Nanobody design against an immunity 52 family protein

The target is an immunity 52 family protein from Cystobacterineae.

Target sequence: MTPRPGWLPNSCLLYPPEEPPVAARLLRAPPLASILRAMVRAWEPEWSIATSHEHRDSVTASGEAGTFVGWLAYFSHGRGAQPPLPPSVQLESVEDLGTLVLLTPERFTLANPTHVELAREVSERLSQAGLLSPLLPGSS

Starting nanobody, numbered sequentially rather than by an antibody scheme: QVQLQESGGGLVQAGGSLRLSCVASGRIDDSWFHVWFRQAPGKERKFVAAIYDGMINYAESVKGRFTISRDNAKNTVHLQMNSLKPEDTAVYYCHSIDFTYLEEYWGKGTQVTVSS

The two are predicted to dock like this:
Amino acid sequence: MTPRPGWLPNSCLLYPPEEPPVAARLLRAPPLASILRAMVRAWEPEWSIATSHEHRDSVTASGEAGTFVGWLAYFSHGRGAQPPLPPSVQLESVEDLGTLVLLTPERFTLANPTHVELAREVSERLSQAGLLSPLLPGSS
Amino acid sequence: QVQLQESGGGLVQAGGSLRLSCVASGRIDDSWFHVWFRQAPGKERKFVAAIYDGMINYAESVKGRFTISRDNAKNTVHLQMNSLKPEDTAVYYCHSIDFTYLEEYWGKGTQVTVSS
Repeated sequence: MTPRPGWLPNSCLLYPPEEPPVAARLLRAPPLASILRAMVRAWEPEWSIATSHEHRDSVTASGEAGTFVGWLAYFSHGRGAQPPLPPSVQLESVEDLGTLVLLTPERFTLANPTHVELAREVSERLSQAGLLSPLLPGSS
Repeated sequence: QVQLQESGGGLVQAGGSLRLSCVASGRIDDSWFHVWFRQAPGKERKFVAAIYDGMINYAESVKGRFTISRDNAKNTVHLQMNSLKPEDTAVYYCHSIDFTYLEEYWGKGTQVTVSS
């Protein structure tokens, strides 16, 4: 069964397929960023991610929307100011809506300890800035 | 490789209606995400309407006037535009995403011009 993107009232969730061999050719940061930007423009979420189920499960027990980062993550301006992040992390504005955070330009994997450590450091900084609060139904 | 072709644009007086179609050269299904964008001269491309499975959303500026729909049997996405205003003048682009293969497609655009 191919994974599908998810929508909640104020979030967009993209879990691209990871089955070999197709996934190795198709999972690349530029097309995923383009897709996530299209979802952000269409739904104007508070928070969005594009990552694997495996990565999500490694960094959060509950998977509660708004509380974790992925390979790509998006934060609306309404969630708070973007803190400084490690220089290898790429930040992109999505119009005047918010900021897209890209952890690594290459495919993010749990098998790479540099990726895992970067994700942990970024998550800590975003949490300290208040950007990883749970989403509330109907929040504005 | 899927190709998208928009049609149905043209010149219309304010208050009029147009129906845009975006025809895909291959099969589409409910796993495809479809978006209409528009771009006025000298401005950034802006979101108009989206449909994915049973979920639909519209830009605030077009709510109540525009309707997006999908006909999977004909591999077509439509944008019905009613009560057109001069500020709706733009090139309208069809954008489709096949989430099975993470492939995006863009049409070449169709011009809509609304005269006052």

All structures here, and all gains, losses and neutral effects, are computed rather than measured.

Trial 1 is Phe33Leu, in the binder's CDR1, where the phenylalanine rests on target Ala38, Met39 and Ala42. Relative to the starting design, predicted affinity is lowered. Leucine reaches only target Trp43, while binder Leu102 picks up target Leu26. The shorter, branched side chain probably covers this stretch of helix poorly. The starting design remains the current lead.

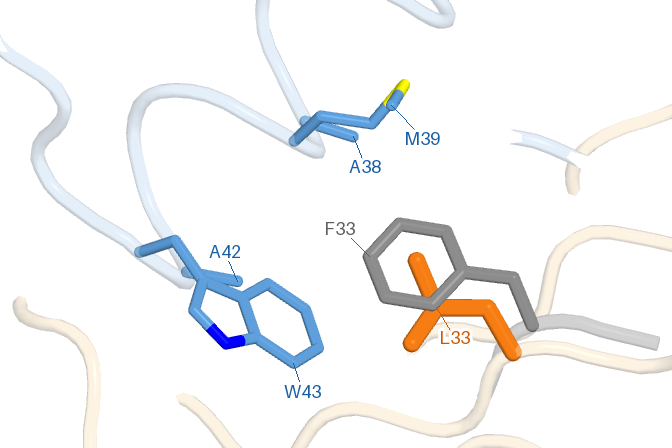
Phe33Leu beside target Ala38, Met39, Ala42 and Trp43, with the old side chain gray, the new one orange and target residues blue. Only one of the repeated predictions is pictured each time, with dashes for its possible hydrogen bonds; the text goes by what most predictions agree on, which may be fewer bonds.

Trial 2 combines Tyr52Val+Tyr101Ile+Leu102Ala. In CDR2, Tyr52 lies against target Pro5 and Trp7. In CDR3, Tyr101 grazes target Leu26, and Leu102 meets target Pro16, Pro17, Leu32 and Ile35. With these swaps, the binder is predicted to hold the target far less firmly. No reliable pose emerges. All three side chains shrink, so lost nonpolar surface is a plausible cause, though no single swap can be blamed. None is kept.

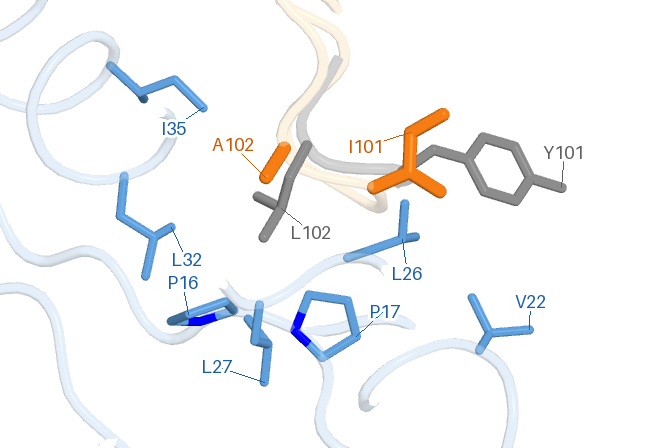
Leu102Ala and Tyr101Ile laid onto the earlier pose, near target Pro16, Pro17, Leu26, Leu32 and Ile35.

Trial 3 is Glu104Asp, at a CDR3 glutamate that hydrogen-bonds to target Ser34. When it is applied, binding should stay about the same. Aspartate makes the same bond, suggesting that the shorter acid still reaches the serine. Binder Phe99 also gains target Trp7, and binder Leu102 gains target Leu14, with no evident benefit. The current lead keeps glutamate.

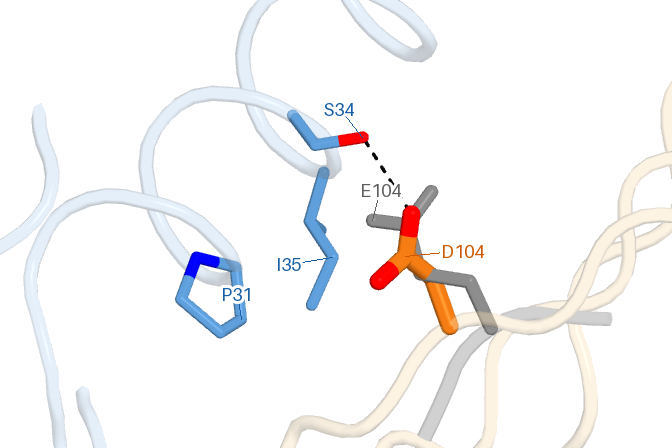
Glu104Asp with target Pro31, Ser34 and Ile35.

Trial 4 is Phe33Met, again replacing the ring that covers target Ala38, Met39 and Ala42. Its computed effect is to strengthen binding. Methionine retains Ala38 and Met39 and trades Ala42 for Trp43, which binder Ala50 now touches too. A flexible, unbranched chain can probably follow the helix to the tryptophan without giving up Met39, as leucine did. This design becomes the current lead.

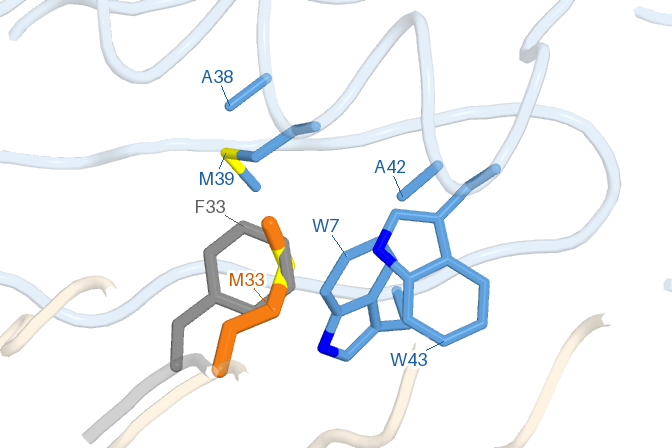
Phe33Met among target Trp7, Ala38, Met39, Ala42 and Trp43.

For trial 5, consider Asn57Met. This CDR2 asparagine hydrogen-bonds to the backbone of target Ala42 and leans on target Trp43. Relative to the current lead, predicted affinity is sharply lowered, and the binder has no dependable placement. Methionine cannot donate a hydrogen bond, so the swap likely removes a polar anchor at the end of the target helix. Asn57 stays.

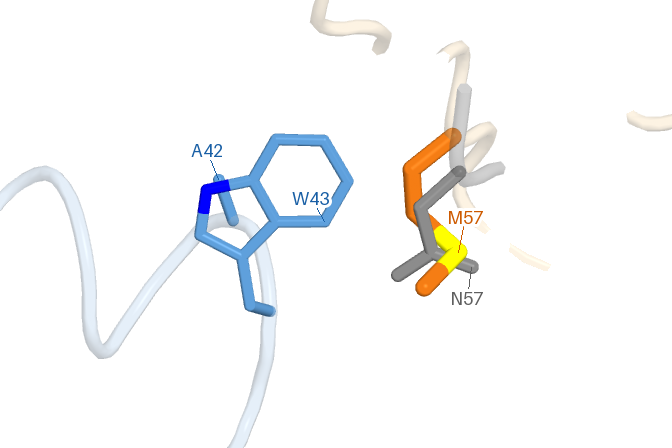
Asn57Met next to target Ala42 and Trp43.

Trial 6 is Tyr52Pro, removing the CDR2 ring that sits against target Pro5 and Trp7. With proline, the modelled binder holds the target much less firmly, and its position is uncertain. Losing the broad aromatic face may be the cause, which would also fit the valine variant in trial 2. Proline may additionally distort the loop by restricting its backbone. The swap is dropped.

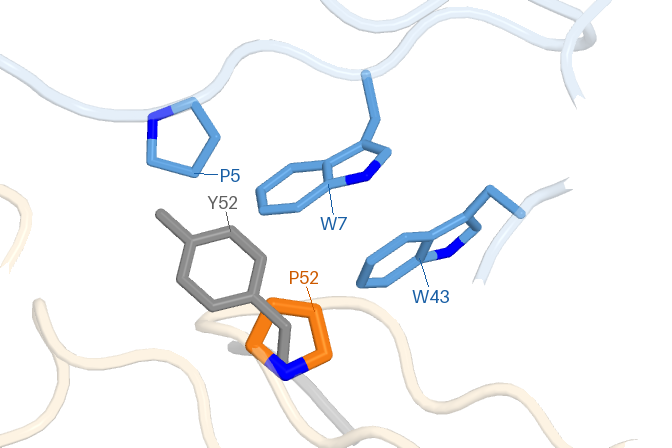
Tyr52Pro near target Pro5, Trp7 and Trp43.

Trial 7 is Phe99Leu, in CDR3, where the ring touches target Pro5, Leu14, Ile35 and Met39. When it is applied, the hold on the target should persist roughly unchanged. Leucine keeps only Met39, while binder Glu103 comes up against target Arg25. The contacts do not readily explain why so much packing can go at so little cost. The current lead retains Phe99.

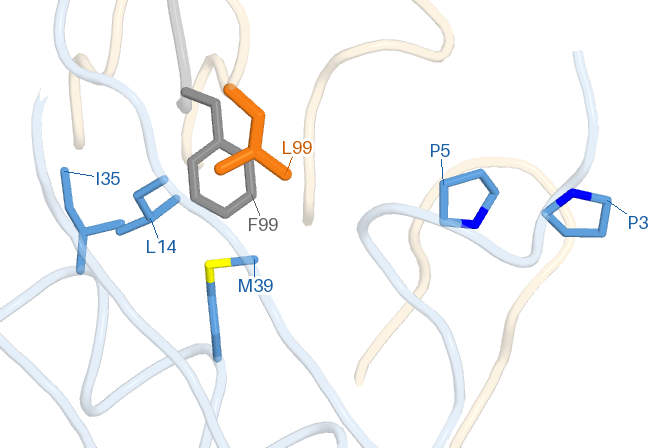
Phe99Leu with target Pro3, Pro5, Leu14, Ile35 and Met39.

Trial 8 is Glu104Gly, which removes the side chain bonded to target Ser34. The swap leaves predicted binding about as it is. Glycine makes no lasting contact with the target, so the hydrogen bond seems to be worth little in this design, perhaps because water can satisfy both partners equally well. Glycine is not carried forward.

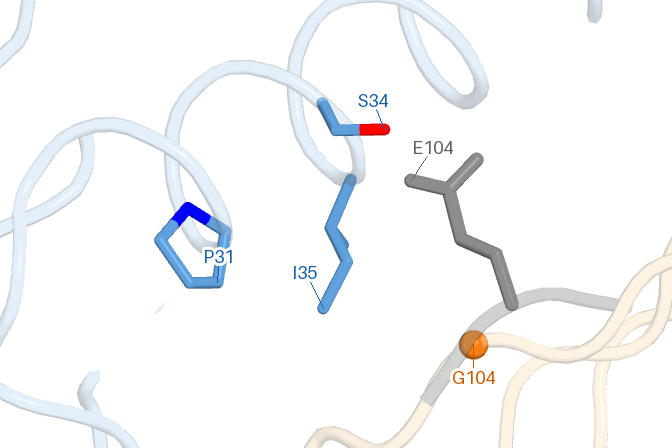
Glu104Gly beside target Pro31, Ser34 and Ile35.

For trial 9, consider Leu102Gln. In the current lead, this leucine nestles against target Pro16, Leu32 and Ile35. The binder's computed affinity is lowered. Glutamine holds on to Leu32 and Ile35 but loses Pro16, and binder Thr100 now meets target Thr2. A polar amide is probably a poor match for this nonpolar patch, where it sheds water without finding a hydrogen-bond partner. Leu102 stays.

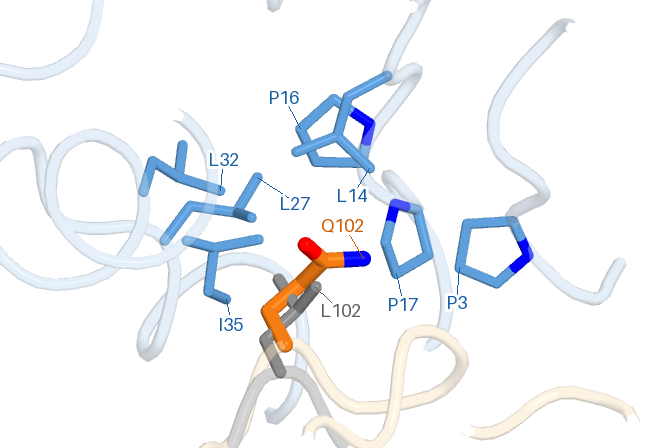
Leu102Gln among target Leu14, Pro16, Pro17, Leu27, Leu32 and Ile35.

Trial 10 is Asn57Leu, at the asparagine that bonds to the target's Ala42 backbone and touches its Trp43. With leucine, the binder is expected to hold the target far less firmly. No trustworthy pose is found. Leucine is close to asparagine in size and shape, so together with the methionine result this points to the polar amide as the feature that matters. The current lead is unchanged.

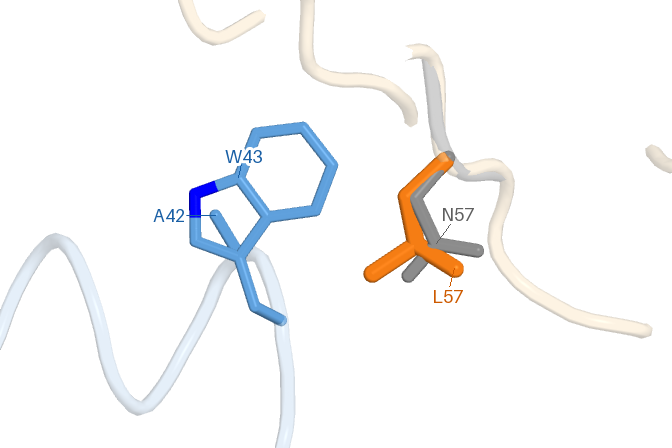
Asn57Leu laid onto the earlier pose, beside target Ala42 and Trp43.

Trial 11 combines Tyr52Ile+Met55Leu+Asn57Tyr, all in CDR2. Tyr52 contacts target Pro5 and Trp7, Met55 contacts target Trp7 and Trp43, and Asn57 bonds to the target's Ala42 backbone while touching Trp43. When these swaps are applied, binding should weaken greatly. The model cannot place the binder with confidence. Losing either the ring at 52 or the amide at 57 could account for this, given the earlier trials, so little can be said about Met55Leu. All three are discarded.

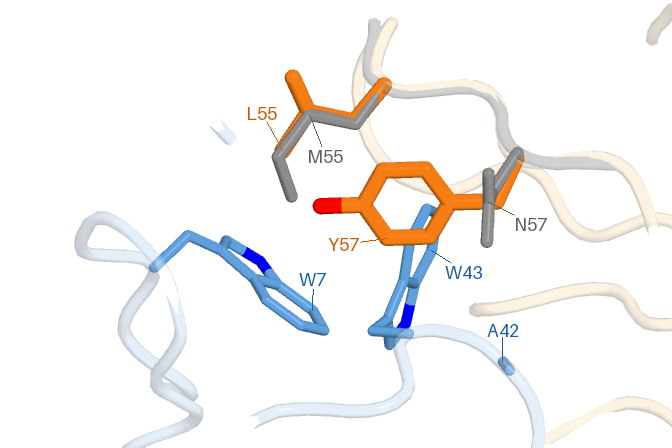
Asn57Tyr and Met55Leu laid onto the earlier pose, with target Trp7, Ala42 and Trp43.

Trial 12 combines Ile97Ala+Thr100Ala+Glu104Asp, all in CDR3. Ile97 rests on target Ile35, Thr100 just brushes target Met1, and Glu104 bonds to target Ser34. Their joint effect on predicted binding is to strengthen it. Ala97 still touches Ile35, Ala100 has no stable contact, and Asp104 keeps the Ser34 bond while also meeting Ile35. In the binder's framework, Phe37 gains target Ala38, although binder Met33 loses target Trp43.

Smaller side chains may let the target helix settle closer. Glu104Asp alone was neutral on an earlier design and the alanines are untested separately, so the credit belongs to the set. All three enter the current lead.

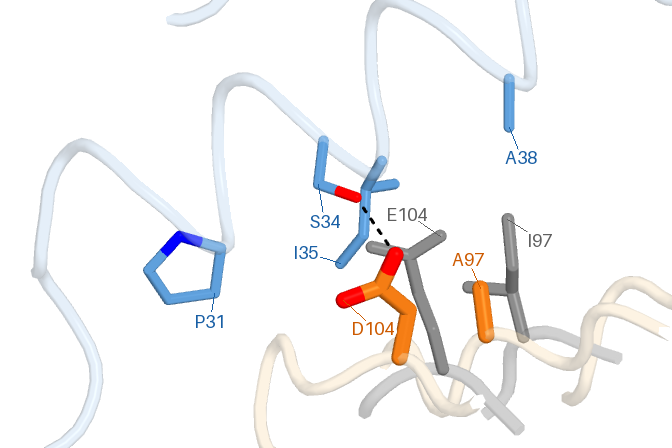
Glu104Asp and Ile97Ala near target Pro31, Ser34, Ile35 and Ala38.

For trial 13, consider Leu102Trp. The leucine now touches target Leu14, Pro16, Pro17, Leu32 and Ile35. Relative to the current lead, predicted affinity is raised. Tryptophan gives up Ile35, keeps the rest and adds target Tyr15 and Leu27. Its large, flat ring likely covers more of this hydrophobic patch, and proline rings are good stacking partners for aromatics. That reading also fits the loss seen with glutamine. Trp102 joins the current lead.

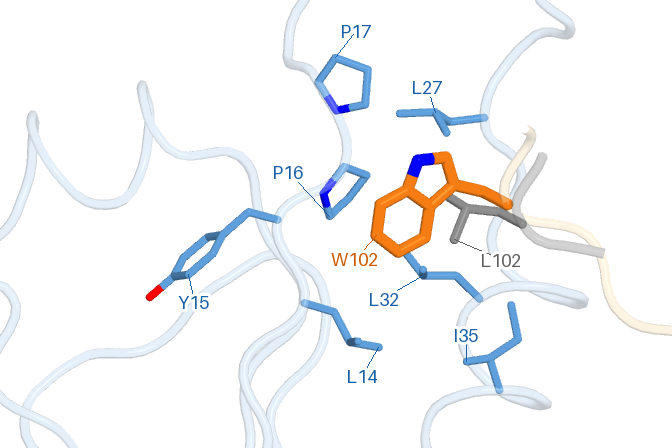
Leu102Trp among target Leu14, Tyr15, Pro16, Pro17, Leu27, Leu32 and Ile35.

Trial 14 is Met33Tyr. In the current lead, the methionine lies against target Met39 and Trp43. With tyrosine, the modelled binder holds the target less firmly. The new ring keeps Met39 and hydrogen-bonds to Trp43. Binder Lys46 forms a salt bridge with target Glu95, and binder Tyr52 and Met55 pick up target Pro5 and Trp7 respectively, but binder Ala50 loses Trp43. These mostly added contacts do not explain the decline. A rigid ring may simply fit less well than methionine, as phenylalanine also suggests. Met33 stays.

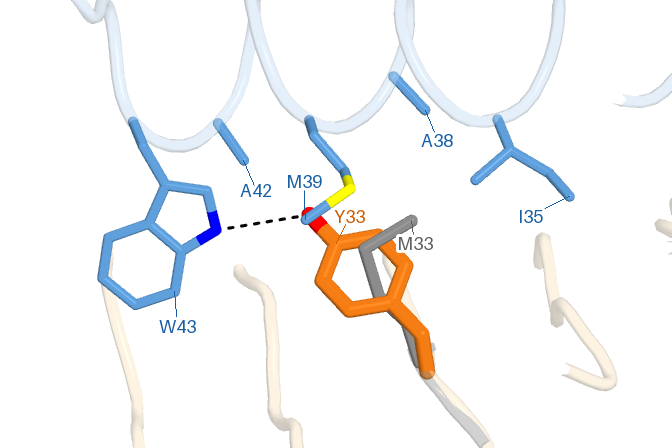
Met33Tyr with target Ile35, Ala38, Met39, Ala42 and Trp43.

Trial 15 revisits Phe99Leu, now that the ring contacts target Leu14, Ile35 and Met39. When it is applied to this design, binding should weaken. Leucine retains Ile35 and Met39 but falls short of Leu14. Since the same swap was neutral in trial 7, the ring's value appears to depend on its surroundings, perhaps because the altered CDR3 relies more on packing around Leu14. Phe99 is kept.

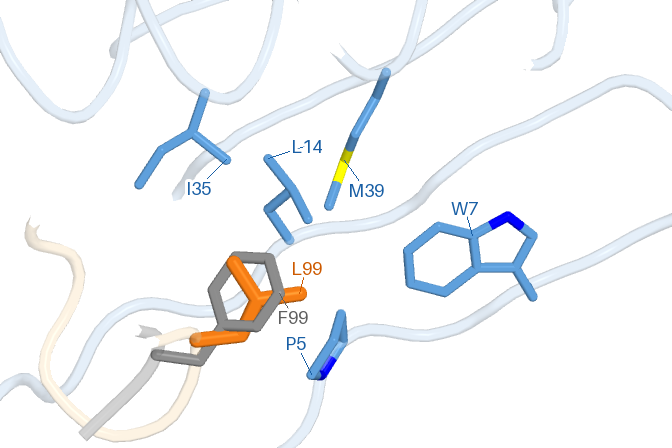
Phe99Leu near target Pro5, Trp7, Leu14, Ile35 and Met39.

Trial 16 is Asp104Met, at the aspartate that bonds to target Ser34 and touches target Ile35. The swap weakens computed binding by a wide margin. Methionine keeps only Ile35, and the interface shifts. Binder Tyr101 and Trp102 form backbone hydrogen bonds with target Arg25, and Trp102 meets target Leu26, while binder Phe37, Ala97 and Phe99 lose target Ala38, Ile35 and Leu14 respectively. Glycine was tolerated here earlier, so the missing Ser34 bond is unlikely to be the whole cause. A long nonpolar chain may push CDR3 out of place. Asp104 stays.

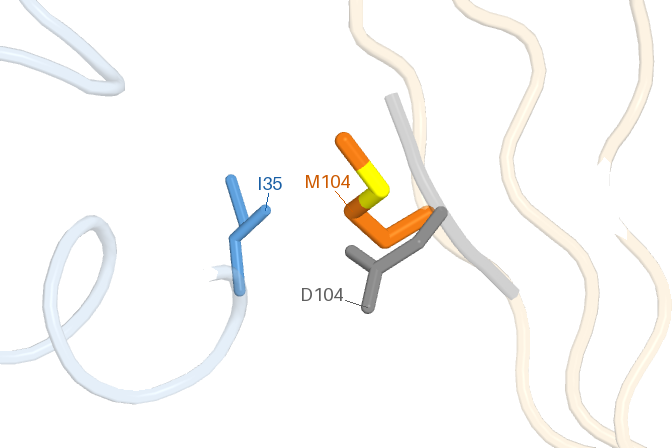
Asp104Met beside target Ile35, with the old binder laid onto the new pose.

The best design overall comes from trial 13 and carries Phe33Met+Ile97Ala+Thr100Ala+Leu102Trp+Glu104Asp. It is predicted to bind far better than the starting nanobody, and its interface is modelled with confidence.

Final sequence: QVQLQESGGGLVQAGGSLRLSCVASGRIDDSWMHVWFRQAPGKERKFVAAIYDGMINYAESVKGRFTISRDNAKNTVHLQMNSLKPEDTAVYYCHSADFAYWEDYWGKGTQVTVSS

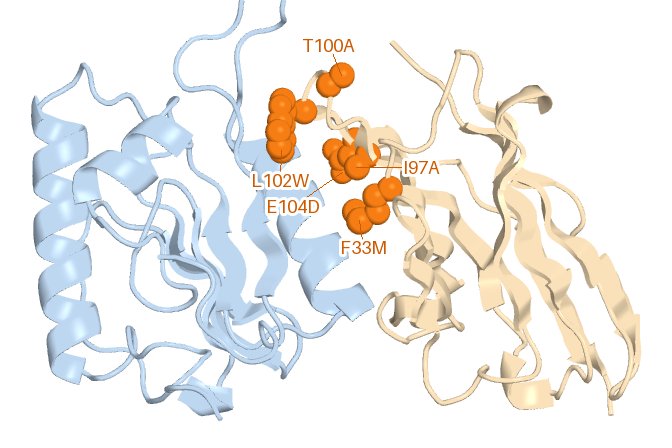
The whole final complex, with the target pale blue, the binder pale orange and side chains that differ from the start as orange spheres.

The predictions favor a binder that covers the target's helical face from Pro31 to Trp43 and the neighboring nonpolar patch around Leu14 to Pro17. That patch prefers a large hydrophobic ring at binder position 102, with tryptophan the best tried. Phenylalanine at 99 links target Leu14 to Ile35 and Met39, and flexible methionine at 33 suits target Met39 and Trp43. In CDR2, the predictions favor tyrosine at 52, which ends up against target Trp43, and asparagine at 57 for its bond to the target's Ala42 backbone.

Alanines at binder 97 and 100 with aspartate at 104 are favored as a set, with 97 and 104 flanking target Ile35. Binder Phe37, Arg45 and Phe47 meet the target around Arg41, and binder Glu103 forms a salt bridge with target Arg28, though none of these is tested by a swap. The predictions argue against leucine or an aromatic ring at 33, proline at 52, nonpolar replacements at 57, glutamine at 102, methionine at 104 and, once CDR3 is remodelled, leucine at 99.